A binder for this site on a bacterial DUF4160 domain-containing protein faces a mixed surface. Leucine, alanine and methionine form a nonpolar patch among charged lysine, arginine and glutamate side chains. The chemical problem is to cover that patch while leaving each nearby charge with either water or a partner.

Target sequence: MPTISMFYGIIIRMYCAPKEHAPSHFHAYYGDYKAVIDINNCELIEGELPKKQLRLVMAWAELHKEELAANWRLAMESELPFKIEPLK

Starting minibinder, 93 residues: SRAEAARRLIRLMRLFFLIAEAYLGVDSEEEIERAMKKLAENPTLENQGKVLGRMKRIVEAAEDPEAKSILEQLLEGAQREGIVVVEEARRQQ

Backbone model:
């Protein structure tokens, strides 16, 4: 599962072997926390993050929504997603 | 589209204030909540300006460098979406 961004101790990854009919999403990791975030509405689908980190991930996703959607299309075609600029 | 840009503008602004609360302890004020509701109903240049102005003041006052950097990025993102909303409105008028 390739890493597409990293910032403030958060790791963002996108799955290249997609589930059929799954909504577009990415994975966020912080320490032992793991979350699945919907790309279309930038909301938590599954798992959890501490409140602060979840806010950072949602903000980053909103800033890069078009890039995330493009990466999802590549992943669904079994192509390698590209890196996205982190929060600085 | 104008509608999509307006939705992104509102979400970026809301996330800005949530992060400002988390990092700086800046509480949500009734005036800001009213301005956000007006903006959500009608994202005019005037309504955007009220909220963007408050965001700029928060960034300027921020002492925490991490908070300042993150909030600046959100402000810049909101400003970009706000321009898209205004440009799309002009083409229709």
């Amino acid at each position: 599962m390739p890493t597409i961004s990293m910032f403030y101790g958060i790791i963002i990854r996108m799955y290249c072997a997609p589930k059929e009919h799954a909504p577009s999403h990415f994975h966020a990791y912080y320490g032992d926390y793991k979350a699945v975030i919907d790309i279309n509405n930038c909301e938590l689908i599954e798992g959890e993050l501490p409140k602060k980190q979840l806010r950072l991930v949602m903000a980053w996703a909103e800033l890069h929504k078009e890039e995330l959607a493009a990466n999802w299309r590549l992943a669904m075609e079994s192509e390698l997603p590209f890196k996205i600029e982190p929060l600085k | 589209s104008r509608a999509e840009a307006a939705r992104r503008l509102i979400r970026l602004m809301r996330l800005f204030f949530l992060i400002a609360e988390a990092y700086l302890g800046v509480d949500s004020e009734e005036e800001i909540e009213r301005a956000m509701k007006k903006l959500a109903e009608n994202p005019t240049l005037e309504n955007q300006g009220k909220v963007l102005g408050r965001m700029k003041r928060i960034v300027e006052a921020a002492e925490d460098p991490e908070a300042k950097s993150i909030l600046e990025q959100l402000l810049e993102g909101a400003q970009r979406e706000g321009i898209v909303v205004v440009e799309e409105a002009r083409r229709q008028q």

All structures and binding outcomes here are computed predictions, not measurements. Each variant is built on the template, the best design so far, and compared with it. Residues belong to the binder unless marked as the target's.

## Variant 1

Tyr23 rests against target Lys52, and Ser69 hydrogen-bonds to the backbone of target Lys88. What follows from p.Tyr23Arg + p.Ser69Thr?

A large predicted loss follows, with no reliable placement of the binder. Arginine may be repelled by the lysine, but its effect cannot be separated from threonine's.

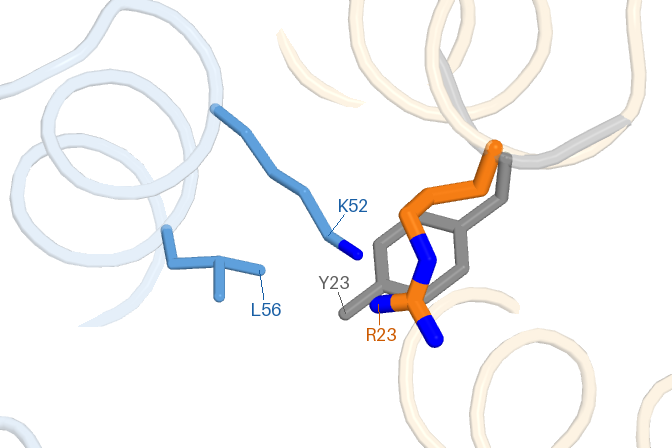
The p.Tyr23Arg change is overlaid on the template's pose near target Lys52 and Leu56, with the old side chain gray, the new one orange and target residues blue. Each close-up shows one of several predicted models, with close polar atoms joined by dashes; the text counts only contacts that most of the models share.

## Variant 2

Arg8 pairs with target Glu66, Leu15 covers target Met58 and Ala59, Ala22 grazes target Arg55, and Gln73 meets target Leu87 and Lys88. How does p.Arg8His + p.Leu15Trp + p.Ala22Trp + p.Gln73Glu fare?

The modelled interaction gets much weaker, and the binding arrangement becomes uncertain. Two bulky tryptophans may crowd the target helix, although any of the four changes could contribute.

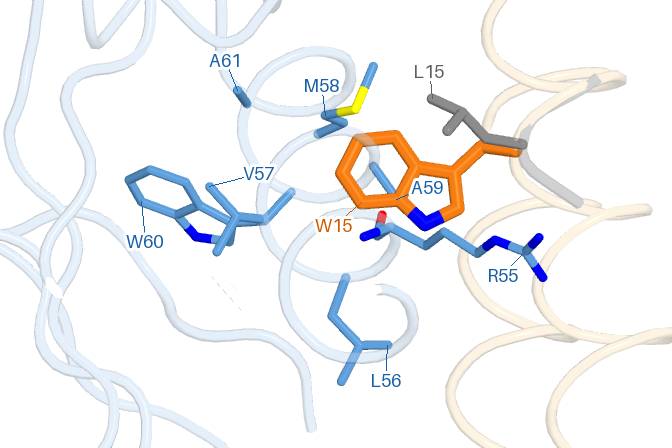
The p.Leu15Trp change is overlaid on the template's pose beside target Met58 and Ala59.

## Variant 3

Arg8, Leu15 and Ala22 line the target helix from Glu66 back to Arg55, while Ser69 bonds to target Lys88. What does p.Arg8Tyr + p.Leu15Lys + p.Ala22Met + p.Ser69Thr do?

This variant is expected to be a far weaker binder, and no dependable complex emerges. Plausible costs include removing arginine's charge and putting a charged lysine on a nonpolar patch.

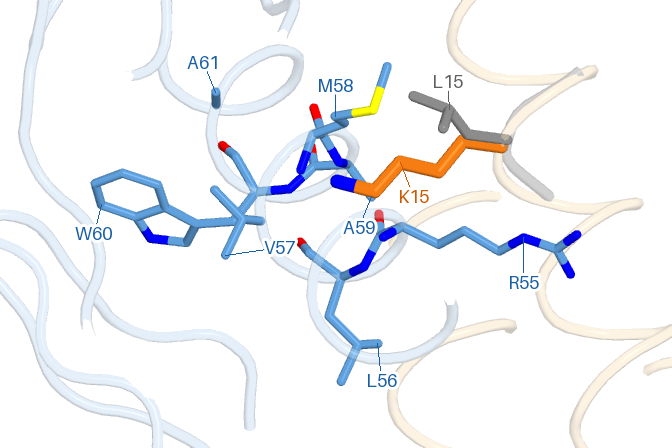
The p.Leu15Lys change appears on the template's pose near target Met58 and Ala59.

## Variant 4

Arg11 forms a salt bridge with target Glu62 but lies near the positive target Lys65. Leu18 touches target Arg55 and makes a backbone hydrogen bond to it. What comes of p.Arg11Lys + p.Leu18Gln?

The result is a predicted gain, and this becomes the template. Lys11 bridges target Glu43 and Glu62 and bonds to the backbone of target Asn41. Gln18 still touches target Arg55, though the hydrogen bond goes, as does Glu21's salt bridge to that arginine. Better charge matching at position 11 is a likely reason, but neither change is tested alone.

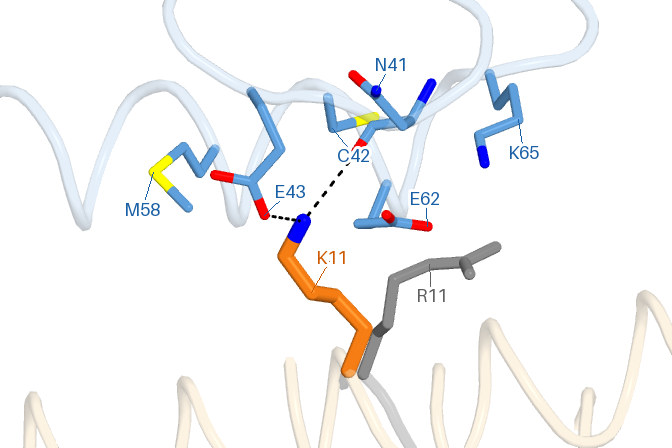
The p.Arg11Lys change is shown among target Asn41, Glu43, Glu62 and Lys65.

## Variant 5

Lys11 pairs with two target glutamates, Gln18 touches target Arg55, Glu66 leans on target Tyr8, and Leu74 covers target Ala59 and Leu63. Where does p.Lys11Arg + p.Gln18Glu + p.Glu66Leu + p.Leu74Lys lead?

It leads to a large predicted loss, leaving the binder's position unresolved. Burying a charge at position 74 is one suspect among several.

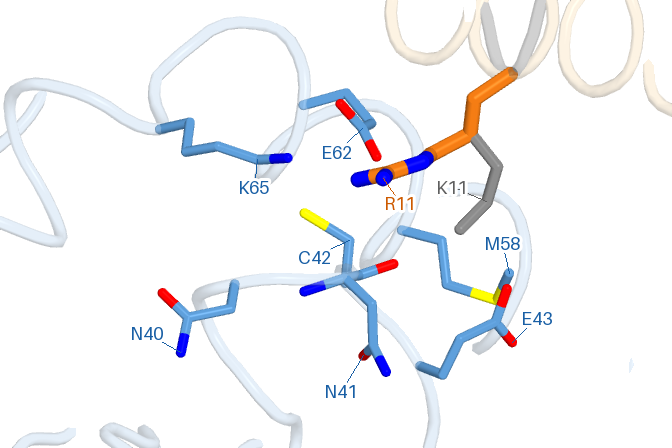
The p.Lys11Arg change is overlaid on the template's pose near target Glu43, Glu62 and Lys65.

## Variant 6

Glu66 contacts target Tyr8, while Gln73 lies against target Leu87 and Lys88 and bonds to the latter's backbone. What is the effect of p.Glu66Val + p.Gln73Glu?

The modelled interaction gets weaker. Val66 still meets target Tyr8, and Glu73 keeps the hydrogen bond but shifts its packing to target Leu63. A carboxylate beside that leucine may be unfavorable, and valine may add its own cost.

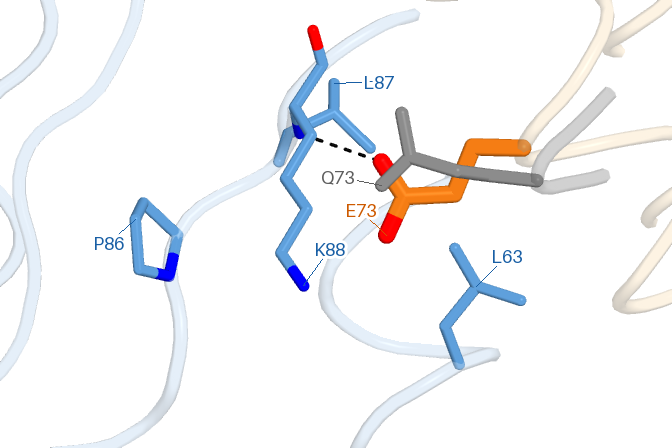
The p.Gln73Glu change is shown with target Leu63, Leu87 and Lys88.

## Variant 7

Arg8 bridges target Glu62 and Glu66, and Lys11 bridges target Glu43 and Glu62. Tyr23 and Ser69 meet target Lys52 and Lys88, respectively. How does p.Arg8Lys + p.Lys11Gln + p.Tyr23Glu + p.Ser69Gln compare?

It is expected to be a weaker binder. Glu23 gains a salt bridge to target Lys52 and Gln69 keeps the backbone bond, but positions 8 and 11 lose their salt bridges and Gln18 leaves target Arg55. Those losses probably outweigh the new pair.

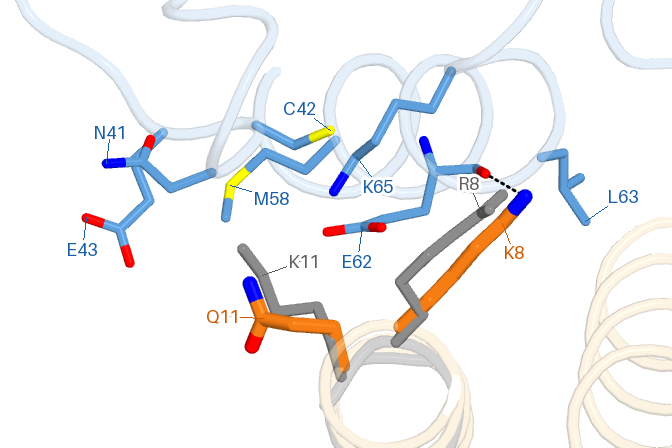
The p.Lys11Gln + p.Arg8Lys changes appear beside target Glu43, Glu62 and Lys65.

## Variant 8

Leu12 sits against target Glu62 and Leu63, and Tyr23 against target Lys52. What happens with p.Leu12Tyr + p.Tyr23Ile?

The predicted loss is large, and no trustworthy pose remains to inspect. Tyrosine may be too big for position 12, though removing the ring at 23 could also matter.

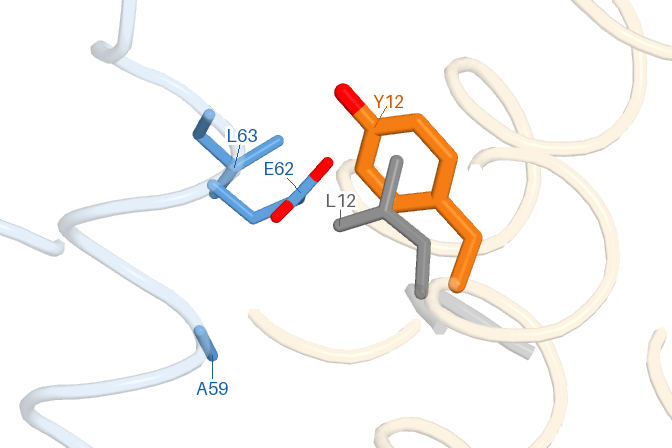
The p.Leu12Tyr change is overlaid on the template's pose near target Ala59, Glu62 and Leu63.

## Variant 9

On the binder's fourth helix, Glu66 touches target Tyr8 and Ser69 bonds to target Lys88. What does p.Glu66Ile + p.Ser69Trp bring?

The modelled interaction gets much weaker. Both new residues keep their partners, but Gln73 loses its contact with target Leu87 and its bond to target Lys88, and Lys11 loses its bridge to target Glu62. Tryptophan's bulk may displace the neighboring Gln73.

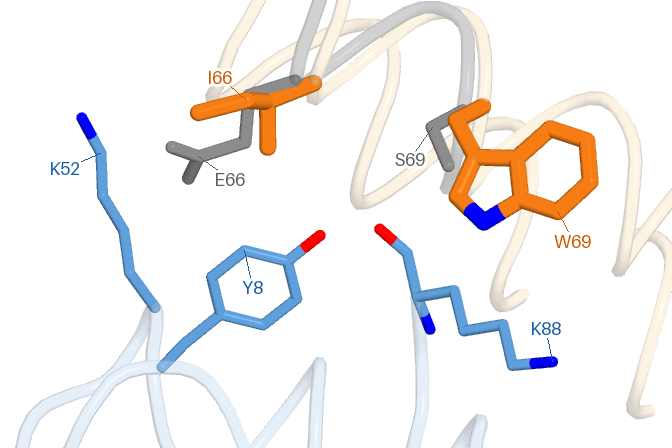
The p.Ser69Trp + p.Glu66Ile changes are shown with target Tyr8, Lys52 and Lys88.

## Variant 10

Arg8 pairs with target Glu62 and Glu66, Gln18 touches target Arg55, and Leu12 and Leu74 share target Leu63. How does p.Arg8Lys + p.Leu12Ile + p.Gln18Arg + p.Leu74Val perform?

Predicted binding is about the same, so the template stays. Lys8 keeps the bridge to target Glu66, Ile12 retains target Leu63, and Val74 makes only light contact. Arg18 brings positive charge near target Arg55, which regains its bridge to Glu21, while Lys11 loses target Glu43. Helpful and harmful effects may cancel.

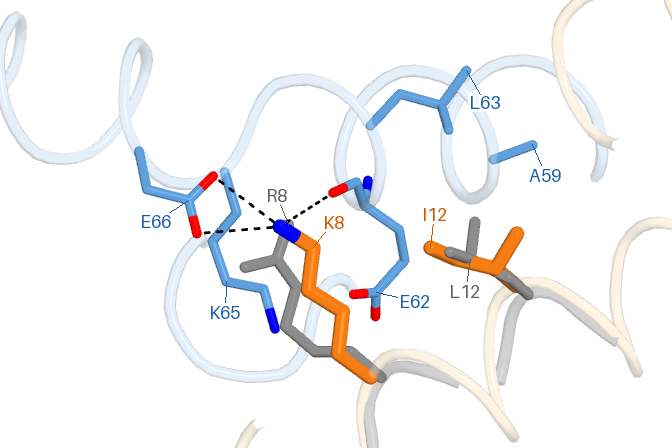
The p.Arg8Lys + p.Leu12Ile changes appear near target Glu62, Leu63 and Glu66.

## Variant 11

Glu66 lies against the ring of target Tyr8. What does p.Glu66Tyr do alone?

It gives a predicted loss. Tyr66 touches the same ring, so the contacts do not explain the result. A flexible, charged side chain may suit this position better.

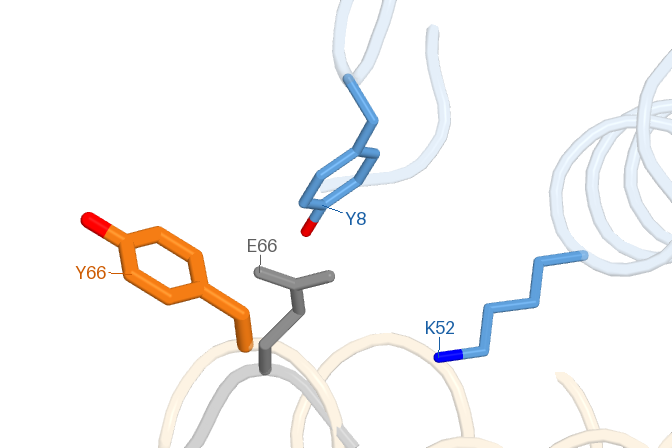
The p.Glu66Tyr change is shown beside target Tyr8 and Lys52.

## Variant 12

Leu74 presses against target Ala59 and Leu63. What results from shortening it with p.Leu74Val?

The modelled interaction gets stronger, making this the new template. Val74 only brushes target Ala59, so added contact at this position is not the explanation. A smaller nonpolar residue may let the helices settle more comfortably, a benefit that the other changes in variant 10 perhaps offset.

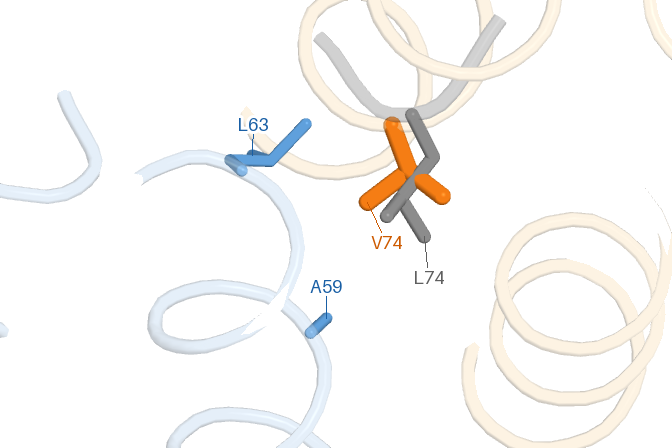
The p.Leu74Val change is shown facing target Ala59 and Leu63.

## Variant 13

Arg2 has no lasting contact with the target, while Gln18 rests on target Arg55. How does p.Arg2Leu + p.Gln18Leu turn out?

The modelled interaction is essentially unchanged, and the template is kept. Leu2 stays off the interface. Leu18's backbone bond and Glu21's bridge to target Arg55 return, while Arg7 replaces Lys11 in a bridge to target Glu62. The exchange appears roughly even.

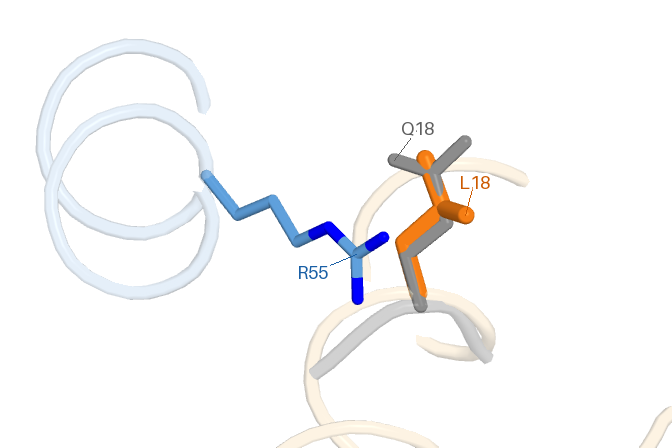
The p.Gln18Leu change appears next to target Arg55.

## Variant 14

Gly77 only just reaches target Leu63. What happens when p.Gly77Trp adds a side chain there?

A far weaker binder is expected. Trp77 lies against target Leu63, but Leu12 loses that contact and Leu15 loses its contact with target Arg55. The large ring probably wedges into the interface and disturbs the first helix's packing.

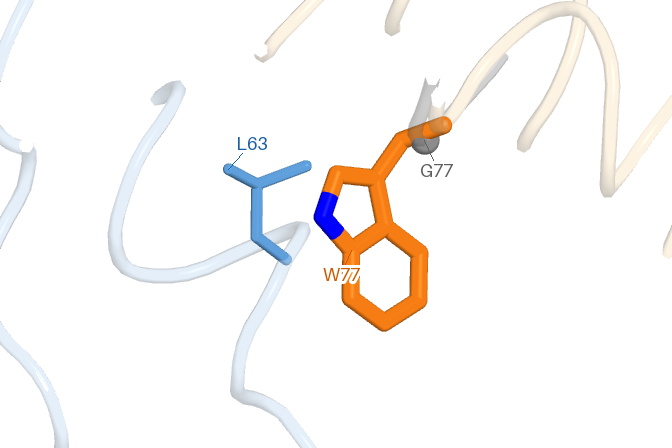
The p.Gly77Trp change is shown with target Leu63.

## Variant 15

Gln18 touches target Arg55 and Ala22 touches target Lys52, whereas Val26 and Glu81 lack steady target partners. What follows from p.Gln18Leu + p.Ala22Asp + p.Val26Glu + p.Glu81Gln?

This is expected to be a stronger binder, and all four changes enter the template. Leu18 rests on target Arg55, while Asp22 contacts target Lys52 and Arg55, forming a salt bridge with the latter. Lys11 picks up target Cys42 but loses its bridge to target Glu62. Since Glu26 and Gln81 remain off the interface, fuller packing from a medium-sized residue at 22 may help, though no change is isolated.

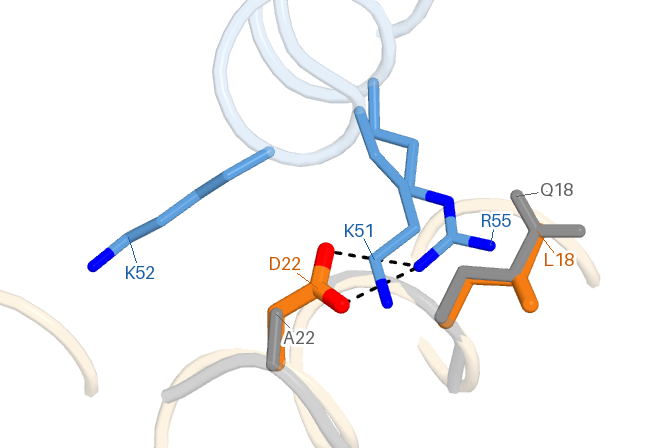
The p.Ala22Asp + p.Gln18Leu changes appear beside target Lys51, Lys52 and Arg55.

## Variant 16

Arg7 sits near target Lys65, Arg8 bridges target Glu62 and Glu66, and the binder's Glu66 and Ile70 meet target Tyr8, with Ile70 also reaching target Leu56. What does p.Arg7Trp + p.Arg8Leu + p.Glu66Leu + p.Ile70Ala produce?

It produces a large predicted loss. Trp7 finds no steady partner, Leu8 touches target Glu62 without pairing charges, and Leu66 stays on target Tyr8. Ala70 scarcely reaches target Tyr8 and Leu56. Lost salt bridges and a nonpolar gap are both likely costs.

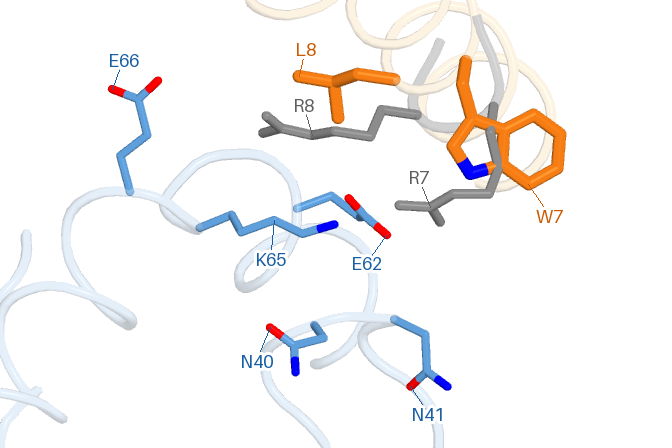
The p.Arg8Leu + p.Arg7Trp changes are shown near target Glu62, Lys65 and Glu66.

## Variant 17

Glu66 still leans on target Tyr8. How does reversing its charge with p.Glu66Arg play out?

Predicted binding holds about level, and the template stands. Arg66 keeps the contact, and Asp22 adds a backbone hydrogen bond to target Lys52. Alongside variant 11, this suggests that a flexible, water-friendly side chain matters more here than the sign of its charge.

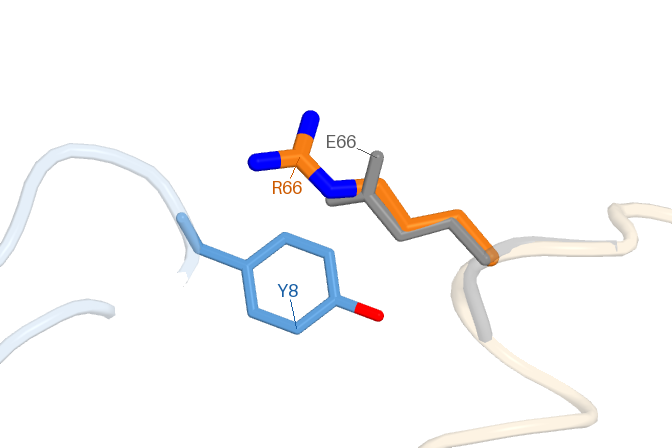
The p.Glu66Arg change appears against target Tyr8.

## Variant 18

Asp22 touches target Lys52 and pairs with target Arg55, while Val74 skims target Ala59 and Leu63. What comes of p.Asp22Leu + p.Val74Ile?

There is no clear predicted gain or loss, so neither change is kept. Leu22 touches both of aspartate's partners, and Ile74 rests on target Ala59. Glu21 takes over the salt bridge to target Arg55, which may compensate for the missing aspartate.

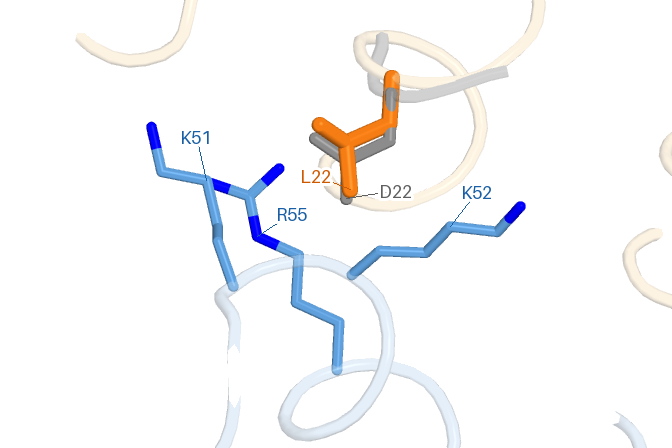
The p.Asp22Leu change is shown with target Lys51, Lys52 and Arg55.

## Variant 19

Asp22 engages target Lys52 and Arg55, while Arg14, Ala35 and Val84 make no regular target contact. How does p.Arg14Tyr + p.Asp22Ile + p.Ala35Glu + p.Val84Ala fare?

The modelled interaction stays much the same, and the template is retained. Ile22 meets target Lys51 and Lys52, and the other new residues remain off the interface. New salt bridges from Glu21 to target Arg55 and from Glu29 to target Lys51 may make up for the lost one.

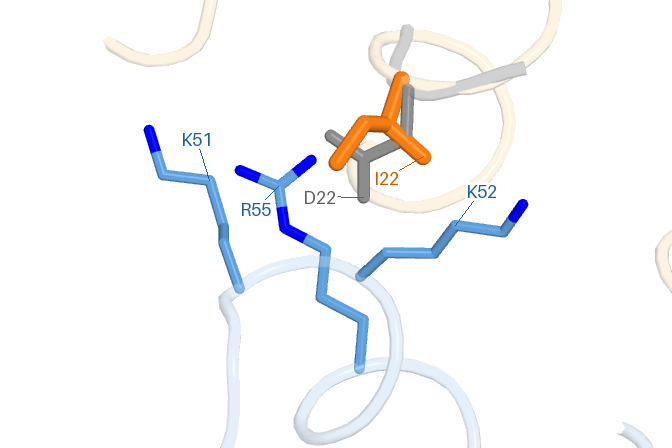
The p.Asp22Ile change appears near target Lys51, Lys52 and Arg55.

## What the target wants

The best design overall is variant 15, which is expected to be a far stronger binder than the start. It differs from the start by p.Arg11Lys + p.Ala22Asp + p.Val26Glu + p.Leu74Val + p.Glu81Gln.

Its sequence: SRAEAARRLIKLMRLFFLIAEDYLGEDSEEEIERAMKKLAENPTLENQGKVLGRMKRIVEAAEDPEAKSILEQVLEGAQRQGIVVVEEARRQQ

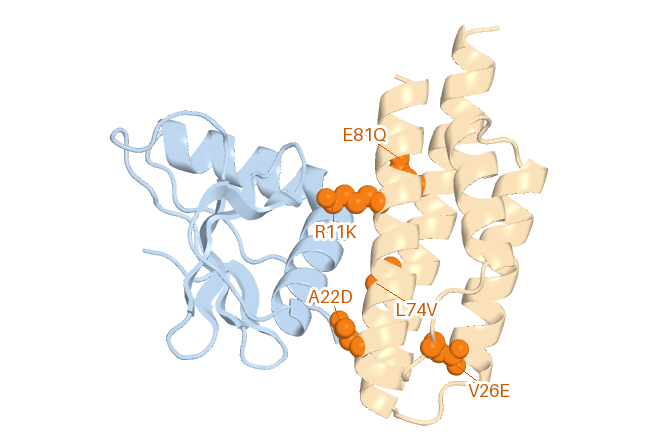
The whole final complex shows the target in pale blue and the binder in pale orange, with side chains that differ from the start as orange spheres.

The predictions favor a nonpolar center of moderately sized side chains on the binder's first and fourth helices. Leu12, Leu15, Ile19 and Ile70 together cover target Tyr8, Leu56, Met58, Ala59 and Leu63. Single changes give the clearest advice on size: valine is preferred to leucine at 74, and glycine to tryptophan at 77.

Around that center, the predictions favor matched polar partners. Arg8 and Lys11 supply positive charge for target Glu43, Glu62 and Glu66, while Ser69 and Gln73 hydrogen-bond to the backbone of target Lys88. Target Arg55 takes packing from Leu18 and a salt bridge from Asp22, although leucine or isoleucine at 22 appears tolerated when Glu21 provides the bridge. Binder position 66 accepts glutamate or arginine more readily than tyrosine.

The predictions disfavor variants that put large rings at 12, 15 or 69, place lysine at 15 or 74, remove the positive charge at 8 or 11, or trim Ile70 to alanine. These warnings are less certain than those from single changes, because each comes from several changes made together.